# Interface edits in a nanobody designed against an archaeal glutaredoxin domain

The target is a glutaredoxin domain-containing protein from Archaea.

Target sequence: MKKTILFVMPSCDKCIDIKRYFDEKNISYKLYNIATIEGMDEFKRIYNKIKDQIKHNPDGSVCIPVVLFFDDKENLINAANSLDEVKRITEHASLRELNQG

Starting nanobody, numbered sequentially along the chain: QVQLQESGGGLVQAGGSLRLSCAASGSISSHALITWYRQAPGKQREWVATMDMGGFTFYASSVEGRFTLSRDNAKNTVYLQMNSLKPEDTAVYYCNLEQNGREYWGQGTQVTVSS

Folding the sequences together gives this model.
């Protein structure tokens, strides 16, 4: 996984937990706040690529946080909306790295 | 320059509903963001919900399923419909508009939810 993007808002407990996990694991990520023009513009730019892999509420609104894992060719590998999903993704990748080495 | 005025706050019993309005003195840009924040006494300002004028909406987990953003473009007004209100929703609610490289805030409207 070459690029990790995290879409958040500042007072989101789930977002804080994911940020803490990434910091503890030394996982680099790009952070976007969806309550800013920059963050919303980035989300809109990639939405069609990711919409089928992220969680939506029944009214069509997007569940935050959104975590995206891209390869070095900018293809979406995985998406997550929770810390548990993030852990499964990153721990699975680590097991593959150990088995190849 | 845009001025924002929140209205619709008040006292309501738990389980009740209120609709907040954020009225702008001028046009809201098609690339604007409208965000509601709230702040209870002695607490940090908390994000509630954000609406992109392109139709995307986002809600804090604490209000998801209970609060709904909408707008009336003819009135330059954004609404926050608050249903199933809880005492922990008690706060001053602020509307924020970001457009054309500028940020605008209203003065806030008090929402008080009694048990």
């Amino acid at each position: 996984m070459k690029k990790t993007i995290l879409f958040v808002m500042p007072s989101c407990d789930k977002c804080i937990d994911i940020k803490r996990y990434f910091d503890e694991k030394n996982i680099s990520y790009k952070l976007y706040n969806i309550a800013t023009i920059e963050g919303m513009d980035e989300f809109k730019r990639i939405y069609n690529k990711i919409k089928d892999q992220i969680k939506h509420n029944p009214d069509g609104s997007v569940c935050i946080p959104v975590v995206l894992f891209f390869d070095d060719k900018e293809n979406l590998i995985n998406a997550a909306n929770s810390l548990d999903e993030v852990k499964r993704i990153t721990e699975h990748a680590s097991l593959r790295e150990l088995n190849q080495g | 320059q845009v001025q924002l005025q929140e209205s619709g706050g008040g006292l309501v019993q738990a389980g009740g509903s209120l609709r907040l309005s954020c009225a702008a003195s001028g046009s809201i840009s098609s690339h604007a963001l409208i965000t509601w924040y709230r702040q209870a006494p002695g607490k940090q300002r908390e994000w509630v919900a954000t609406m992109d004028m392109g139709g995307f909406t986002f809600y804090a987990s604490s209000v998801e399923g209970r609060f709904t953003l909408s707008r009336d473009n003819a009135k330059n007004t954004v609404y926050l419909q608050m249903n199933s209100l809880k005492p922990e929703d008690t706060a001053v609610y602020y509307c924020n508009l970001e457009q054309n490289g500028r940020e605008y805030w209203g003065q806030g409207t008090q929402v008080t939810v009694s048990s």

All structures and binding effects described here are computed predictions, not laboratory measurements.

## Leu33Ile/Phe58Leu

In the starting design, which is the first parent, binder Leu33 in CDR1 rests against target Ala35, Thr36, Ile37 and Met40. Phe58 in CDR2 covers a hydrophobic patch formed by target Ile34, Met40, Phe43, Val62 and Ile64. Predicted affinity falls sharply, and the candidate cannot be placed reliably. Both edits preserve hydrophobicity, so side-chain shape probably matters at one or both sites.

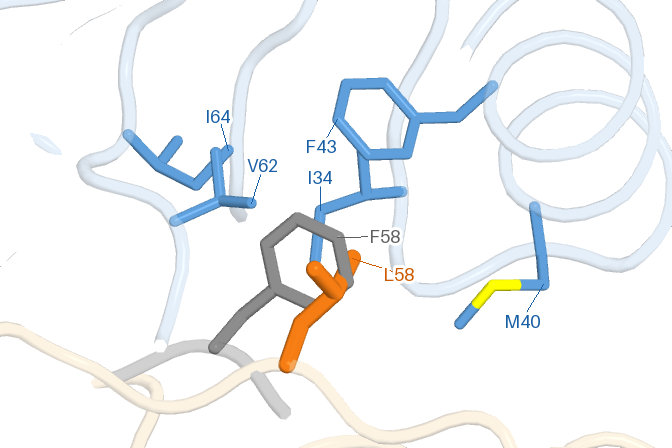
Phe58Leu beside target Ile34, Met40, Phe43, Val62 and Ile64, with the old side chain gray, the new one orange and target residues blue. Dashes in these pictures mark polar contacts in a single prediction; the text goes by what most predictions agree on, which may be fewer bonds.

## Leu33Tyr/Phe56Tyr/Glu98Gln

Alongside Leu33, this candidate changes Phe56 in CDR2, which lies against target Phe43, Lys44 and Tyr47, and Glu98 in CDR3, which touches target Ile37. It is far inferior by the score, with an uncertain binding geometry. A tyrosine may be too large at position 33, although the edits cannot be separated.

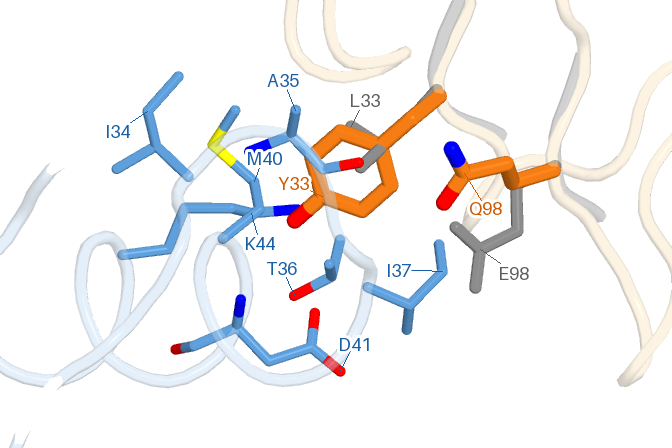
Leu33Tyr and Glu98Gln overlaid on the parent's pose, near target Ala35, Ile37 and Met40.

## Thr50Ile/Phe58Trp

Thr50 in CDR2 only grazes target Ile34, Ala35 and Met40, beside the patch covered by Phe58. Enlarging both binder residues is predicted to be severely damaging. No dependable pose emerges, perhaps because the two side chains crowd the same surface.

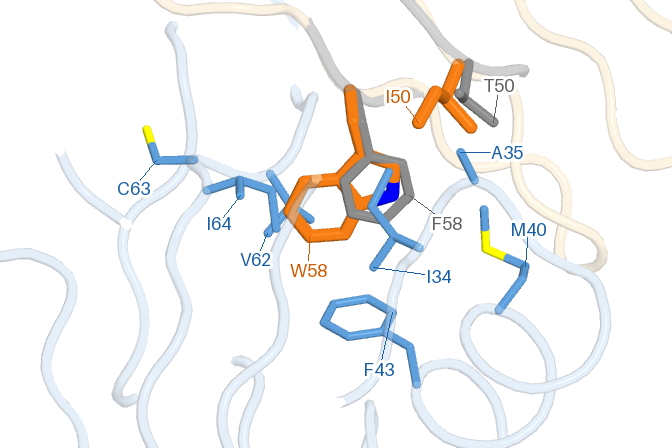
Thr50Ile and Phe58Trp overlaid on the parent's pose, near target Ile34, Met40 and Phe43.

## Leu33Phe/Phe58His/Tyr59His

These edits replace the hydrophobic contacts Leu33 and Phe58, together with Tyr59 in CDR2, which leans on target Ser61. The modelled interaction gets much weaker, and the arrangement of the complex is unresolved. Histidine's polar ring may be a poor match for the nonpolar patch beneath position 58.

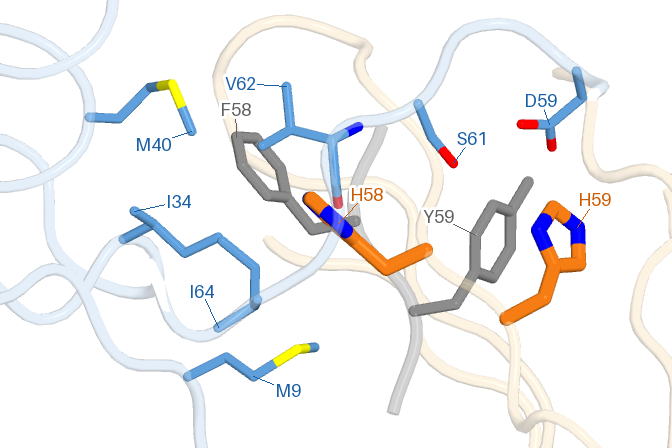
Phe58His and Tyr59His with target Met40, Ser61 and Val62.

## Ala32Gly/Glu98Arg/Asn100Gly

Ala32 in CDR1 and Asn100 in CDR3 make no persistent target contact, while Glu98 touches target Ile37. Predicted affinity rises, and this candidate becomes the parent. Arg98 retains the Ile37 contact and adds a hydrogen bond to the backbone of target Ala35. Its long chain and terminal hydrogen-bond donors plausibly explain the gain. Neither glycine engages the target, but they could contribute through loop conformation.

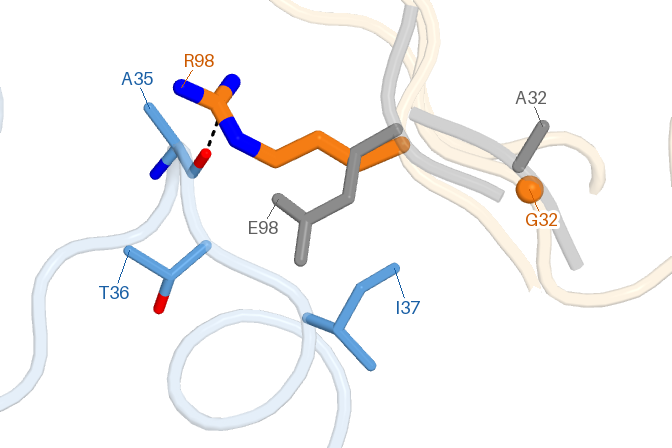
Glu98Arg and Ala32Gly with target Ala35, Thr36 and Ile37.

## Leu33Gln/Phe56His

Polar residues replace Leu33, next to target Ile37 and Met40, and Phe56, next to target Phe43, Lys44 and Tyr47. The candidate is predicted to bind far more weakly and has no well-defined orientation. Burying polar groups against these largely nonpolar surfaces is a likely cost.

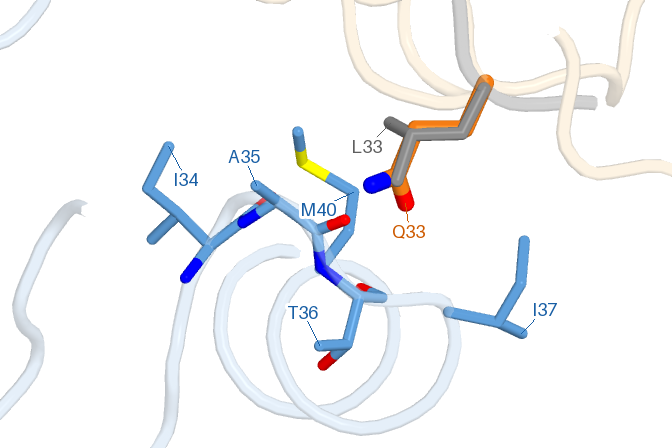
Leu33Gln overlaid on the parent's pose, near target Ala35, Ile37 and Met40.

## Gly55Glu/Thr57Ile

Within CDR2, Gly55 has no stable target contact, and Thr57 forms a backbone-to-backbone hydrogen bond with target Val62. The pair is predicted to be advantageous and is carried forward. Ile57 keeps that bond and adds side-chain contact with target Ser61, while Glu55 makes no lasting contact. Isoleucine may help by covering more surface while still favoring an extended backbone, though its effect is not isolated.

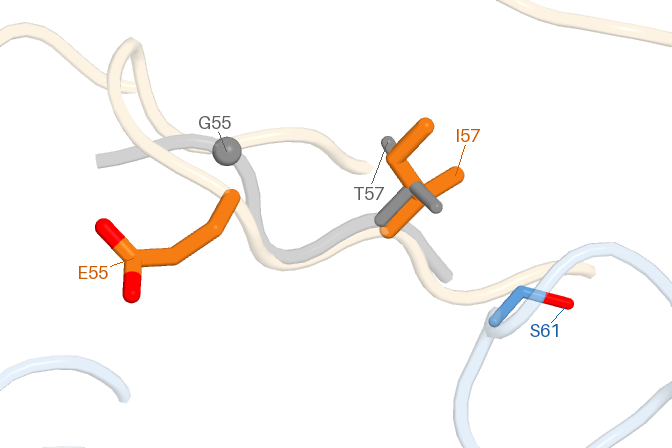
Thr57Ile and Gly55Glu with target Ser61.

## Phe58Gln/Arg98Ser

Phe58 occupies the target's hydrophobic patch, and Arg98 reaches target Ala35 and Ile37. With both replaced, predicted affinity falls steeply and no reliable complex is obtained. Glutamine probably covers the patch poorly, and serine is likely too short to reproduce the arginine's contacts.

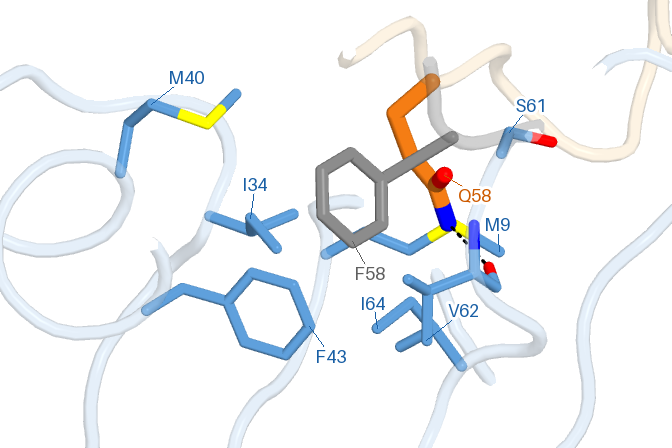
Phe58Gln with target Ile34, Met40, Phe43 and Val62.

## Phe58Trp/Tyr59Ile/Arg98Ser

This candidate changes the same two residues and also Tyr59, the neighbor of target Ser61. The modelled interaction is much weaker than the parent's. Trp58 touches the same target residues as phenylalanine, and binder Phe56 gains target Met40. However, Ile59 and Ser98 only brush the target, the bond to target Ala35 disappears, and framework Glu64 loses its hydrogen bond to target Asn57. These peripheral losses suggest that covering the central patch is not sufficient.

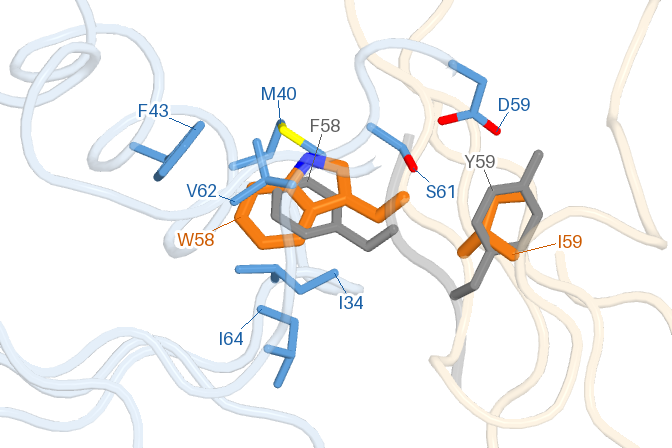
Phe58Trp and Tyr59Ile with target Met40, Phe43, Ser61 and Val62.

## Phe56Asn/Arg98Leu

Phe56 sits against target Phe43, Lys44 and Tyr47, while Arg98 bonds to the target's Ala35 backbone. The edits are predicted to be highly damaging, leaving the docking position uncertain. Asparagine offers little nonpolar surface and leucine has no side-chain hydrogen-bond donor, so either could be responsible.

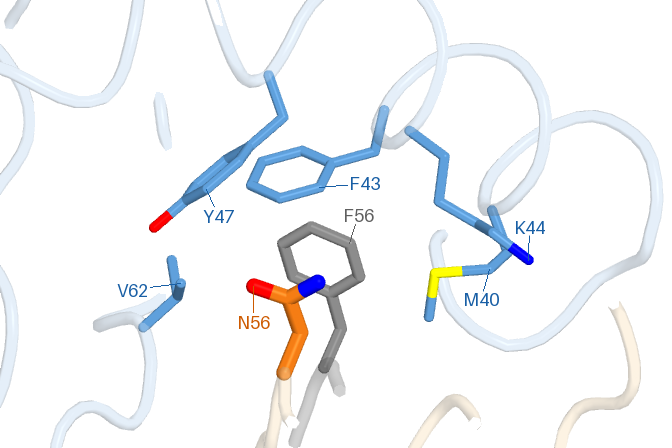
Phe56Asn with target Phe43, Lys44 and Tyr47.

## Leu33Trp/Phe56Met/Phe58His

Binder Leu33, Phe56 and Phe58 together surround the target helix bearing Met40 and Phe43. The candidate proves far inferior by the score and lacks a trustworthy pose. Simultaneous changes in bulk, flexibility and polarity probably disrupt the fit around this helix.

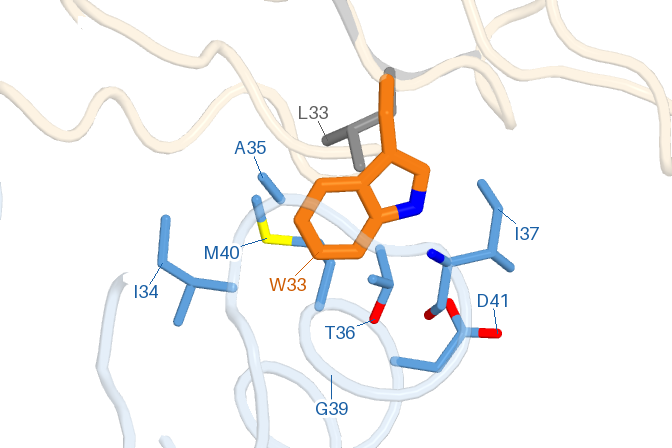
Leu33Trp overlaid on the parent's pose, near target Thr36, Ile37 and Met40.

## Ile34Leu/Phe58Ile

Binder Ile34 in CDR1 has no consistent target contact, whereas Phe58 spans the patch from target Ile34 to Phe43. The candidate is predicted to bind more tightly and becomes the parent.

The pose shifts, with Ile58 contacting only target Phe43 and Val62 and Leu34 still making no steady contact. Binder Leu33 leaves target Ala35, Thr36 and Ile37 and gains Lys44. His31 in CDR1 forms a backbone hydrogen bond with target Lys44, and framework Trp47 gains target Ala35. The smaller residue at 58 may let the nanobody settle into a better overall fit, although Leu34 could also contribute.

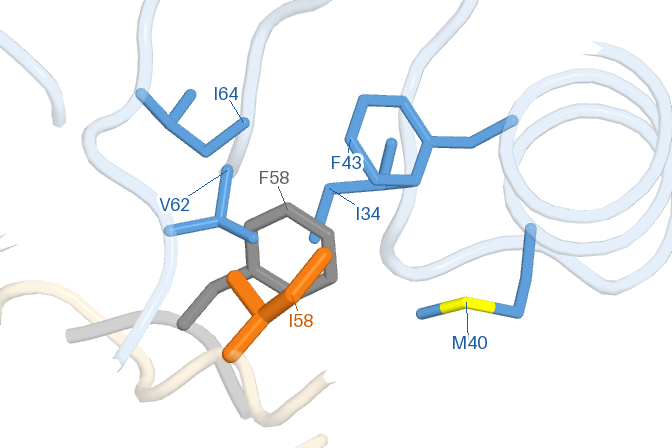
Phe58Ile with target Ile34, Met40, Phe43, Val62 and Ile64.

## Asp52Trp/Glu55Leu

In the current parent's CDR2, Asp52 forms a salt bridge with target Lys44, and Glu55 now lies against target Tyr47. Replacing both is predicted to be tolerated, with essentially no change, so the parent is retained. Trp52 rests on target Lys44 and Tyr47, and Leu55 makes a backbone hydrogen bond with Tyr47. Binder Ile58 gains target Met40 and Ile64, while Ile57 loses target Ser61. The added contacts may offset the missing salt bridge.

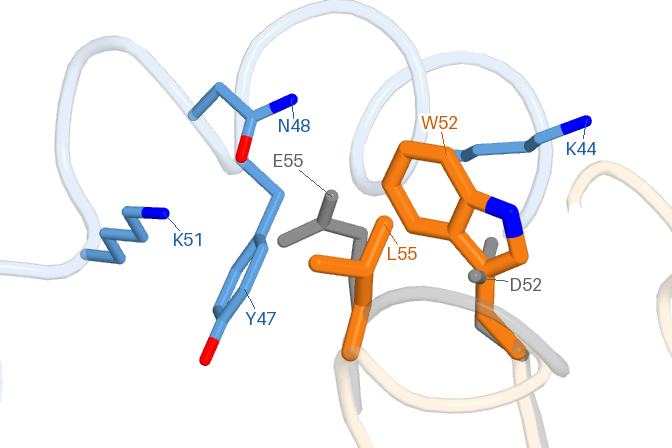
Asp52Trp and Glu55Leu with target Lys44, Tyr47 and Asn48.

## Thr50Ser/Glu55Asp/Tyr59Gln

Binder Thr50, Glu55 and Tyr59 contact target Met40, Tyr47 and Ser61, respectively. Predicted affinity falls substantially. Gln59 hydrogen-bonds to target Asp59 and Ser61 and makes backbone bonds with Val62 and Ile64, but the shorter Ser50 and Asp55 lose most of their contact. The pose moves, separating binder His31 and Leu33 from target Lys44. The extra bonds to the target loop apparently do not compensate for losses along the helix.

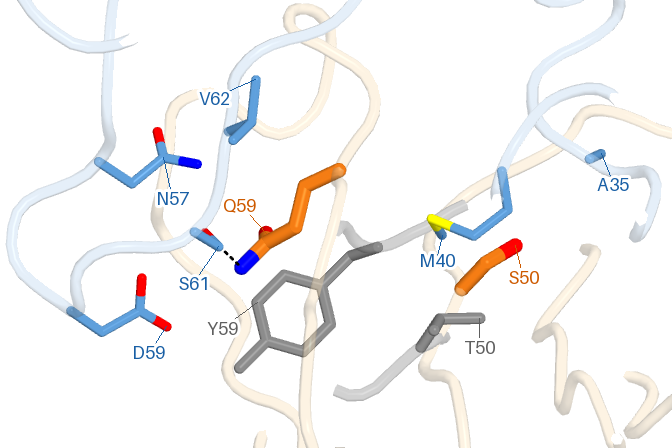
Tyr59Gln and Thr50Ser with target Met40, Asp59, Ser61 and Val62.

## His31Thr/Ile58Arg

His31 makes a backbone hydrogen bond with target Lys44, and Ile58 lies against target Phe43 and Val62. The modelled interaction gets far weaker, with no convincing placement of the nanobody. Burial of arginine's charge in the hydrophobic patch is a plausible cause, though Thr31 is not tested separately.

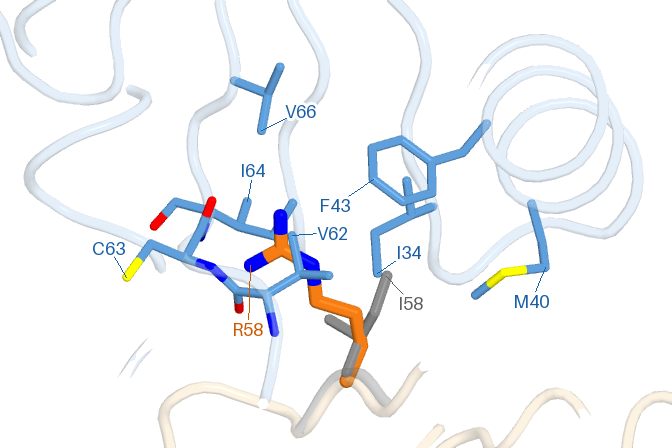
Ile58Arg overlaid on the parent's pose, near target Met40, Phe43 and Val62.

## Ile58Thr/Glu103Lys

Ile58 contacts target Phe43 and Val62, while Glu103 in CDR3 only skims target Ile37. This candidate is predicted to bind much more weakly. Thr58 meets target Ile34, Val62 and Ile64 but not Phe43, and Lys103 has no stable contact. As the pose shifts, binder Leu33 returns toward target Ala35, Thr36 and Ile37, His31 and Leu33 lose target Lys44, and Thr50 loses target Met40. Threonine is branched like isoleucine but may be too small and polar to maintain the parent's pose.

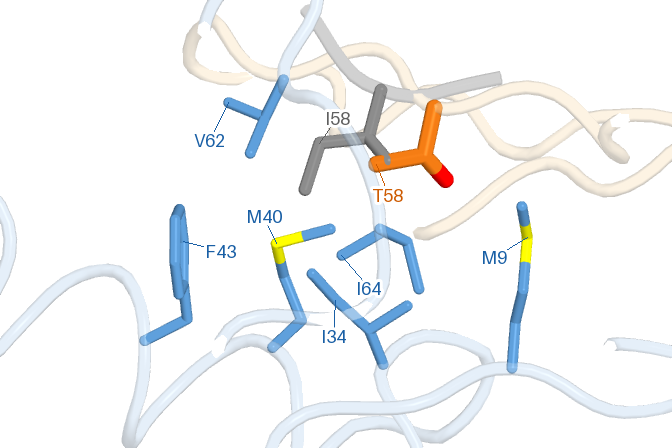
Ile58Thr with target Ile34, Phe43, Val62 and Ile64.

## Asp52Ser/Phe56Ile

Asp52 pairs with target Lys44, and Phe56 in this parent spans target Met40, Phe43, Lys44, Tyr47 and Val62. The result is markedly inferior by the score. Ser52 touches target Met40 but cannot form the salt bridge, and Ile56 keeps the helix contacts but misses target Val62. Binder Ile58 trades target Phe43 for Ile34 and Ile64. Unlike the earlier tryptophan, serine adds little surface in place of the charge pair, which may account for part of the loss.

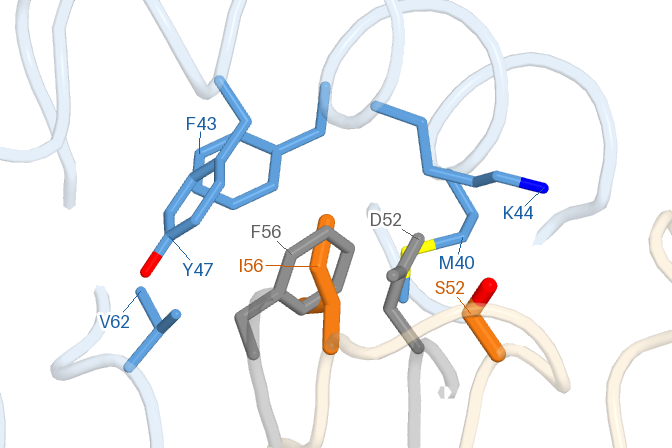
Phe56Ile and Asp52Ser with target Met40, Phe43, Lys44 and Tyr47.

## Phe56Arg/Arg98Thr

Phe56 links the target helix to the loop at Val62. Arg98 in this parent touches target Ile37 and forms a salt bridge with target Asp41. The pair of edits is predicted to be strongly damaging, and the binding mode is indeterminate. Both are plausible liabilities, since Arg56 brings positive charge near target Lys44 and Thr98 cannot form a salt bridge.

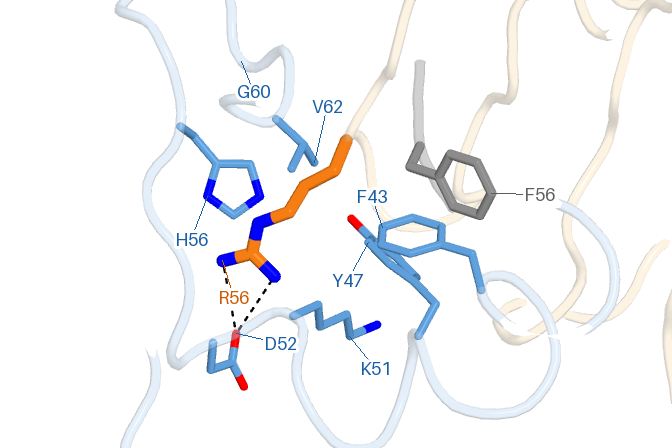
Phe56Arg with target Phe43, Tyr47 and Val62.

## Thr50Trp/Ile58Tyr

Large aromatic residues replace Thr50, which lies against target Met40, and Ile58, beside target Phe43 and Val62. Predicted affinity drops far below the parent's, and the complex cannot be modelled with confidence. As with Thr50Ile/Phe58Trp, crowding is a reasonable explanation.

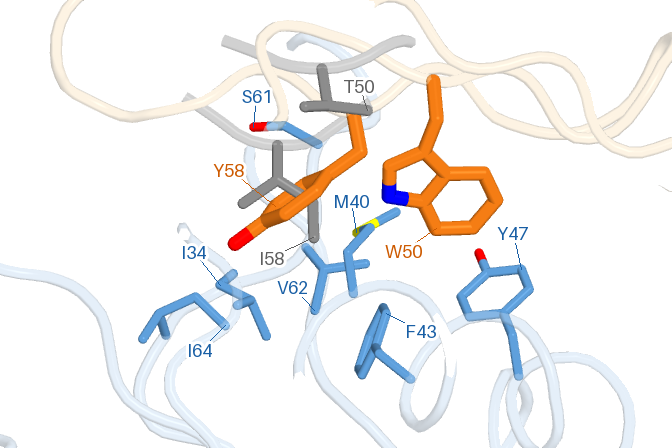
Ile58Tyr and Thr50Trp with target Ile34, Met40, Phe43 and Val62.

## Final design and target preferences

The best design is the Ile34Leu/Phe58Ile candidate, which carries Ala32Gly/Ile34Leu/Gly55Glu/Thr57Ile/Phe58Ile/Glu98Arg/Asn100Gly relative to the start. It is far superior to the starting design by the score, and its interface is predicted with confidence.

Final sequence: QVQLQESGGGLVQAGGSLRLSCAASGSISSHGLLTWYRQAPGKQREWVATMDMGEFIIYASSVEGRFTLSRDNAKNTVYLQMNSLKPEDTAVYYCNLRQGGREYWGQGTQVTVSS

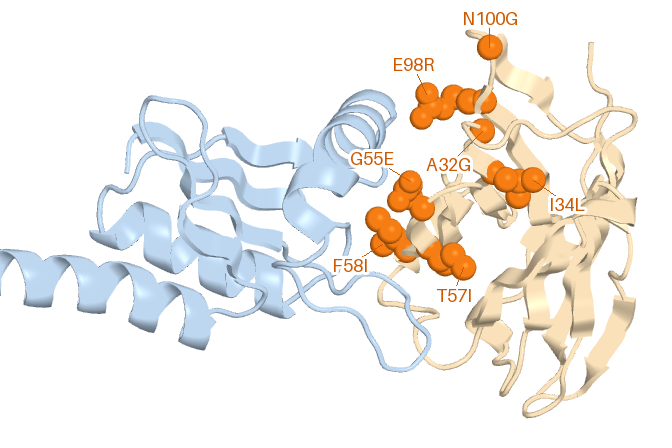
The final complex, with the target pale blue, the binder pale orange and side chains that differ from the start as orange spheres.

The predictions favor a hydrophobic center covering target Met40, Phe43 and Val62. On the binder, this means phenylalanine at 56, a compact nonpolar residue such as isoleucine at 58, leucine at 33 and a modest threonine at 50. Framework Trp47 extends the coverage to target Met9, Ile34 and Ala35.

Along the target loop, the favored arrangement has binder Ile57 backbone-bonded to Val62, Ile57 and Tyr59 against Ser61, and Glu64 bonded to Asn57. Along the helix, binder Arg98 complements target Asp41 while covering Ile37, and binder His31 and Asp52 engage target Lys44. The Asp52 salt bridge appears replaceable, since tryptophan there is tolerated together with Leu55.

Because every candidate combines edits, preferences at single positions remain inferences. The predictions nevertheless argue against polar or charged residues at 56 and 58, aromatic bulk at 33, enlarging 50 and 58 together, and shortening Arg98. They also disfavor trading contact with the target's Met40 and Lys44 for extra hydrogen bonds to its loop.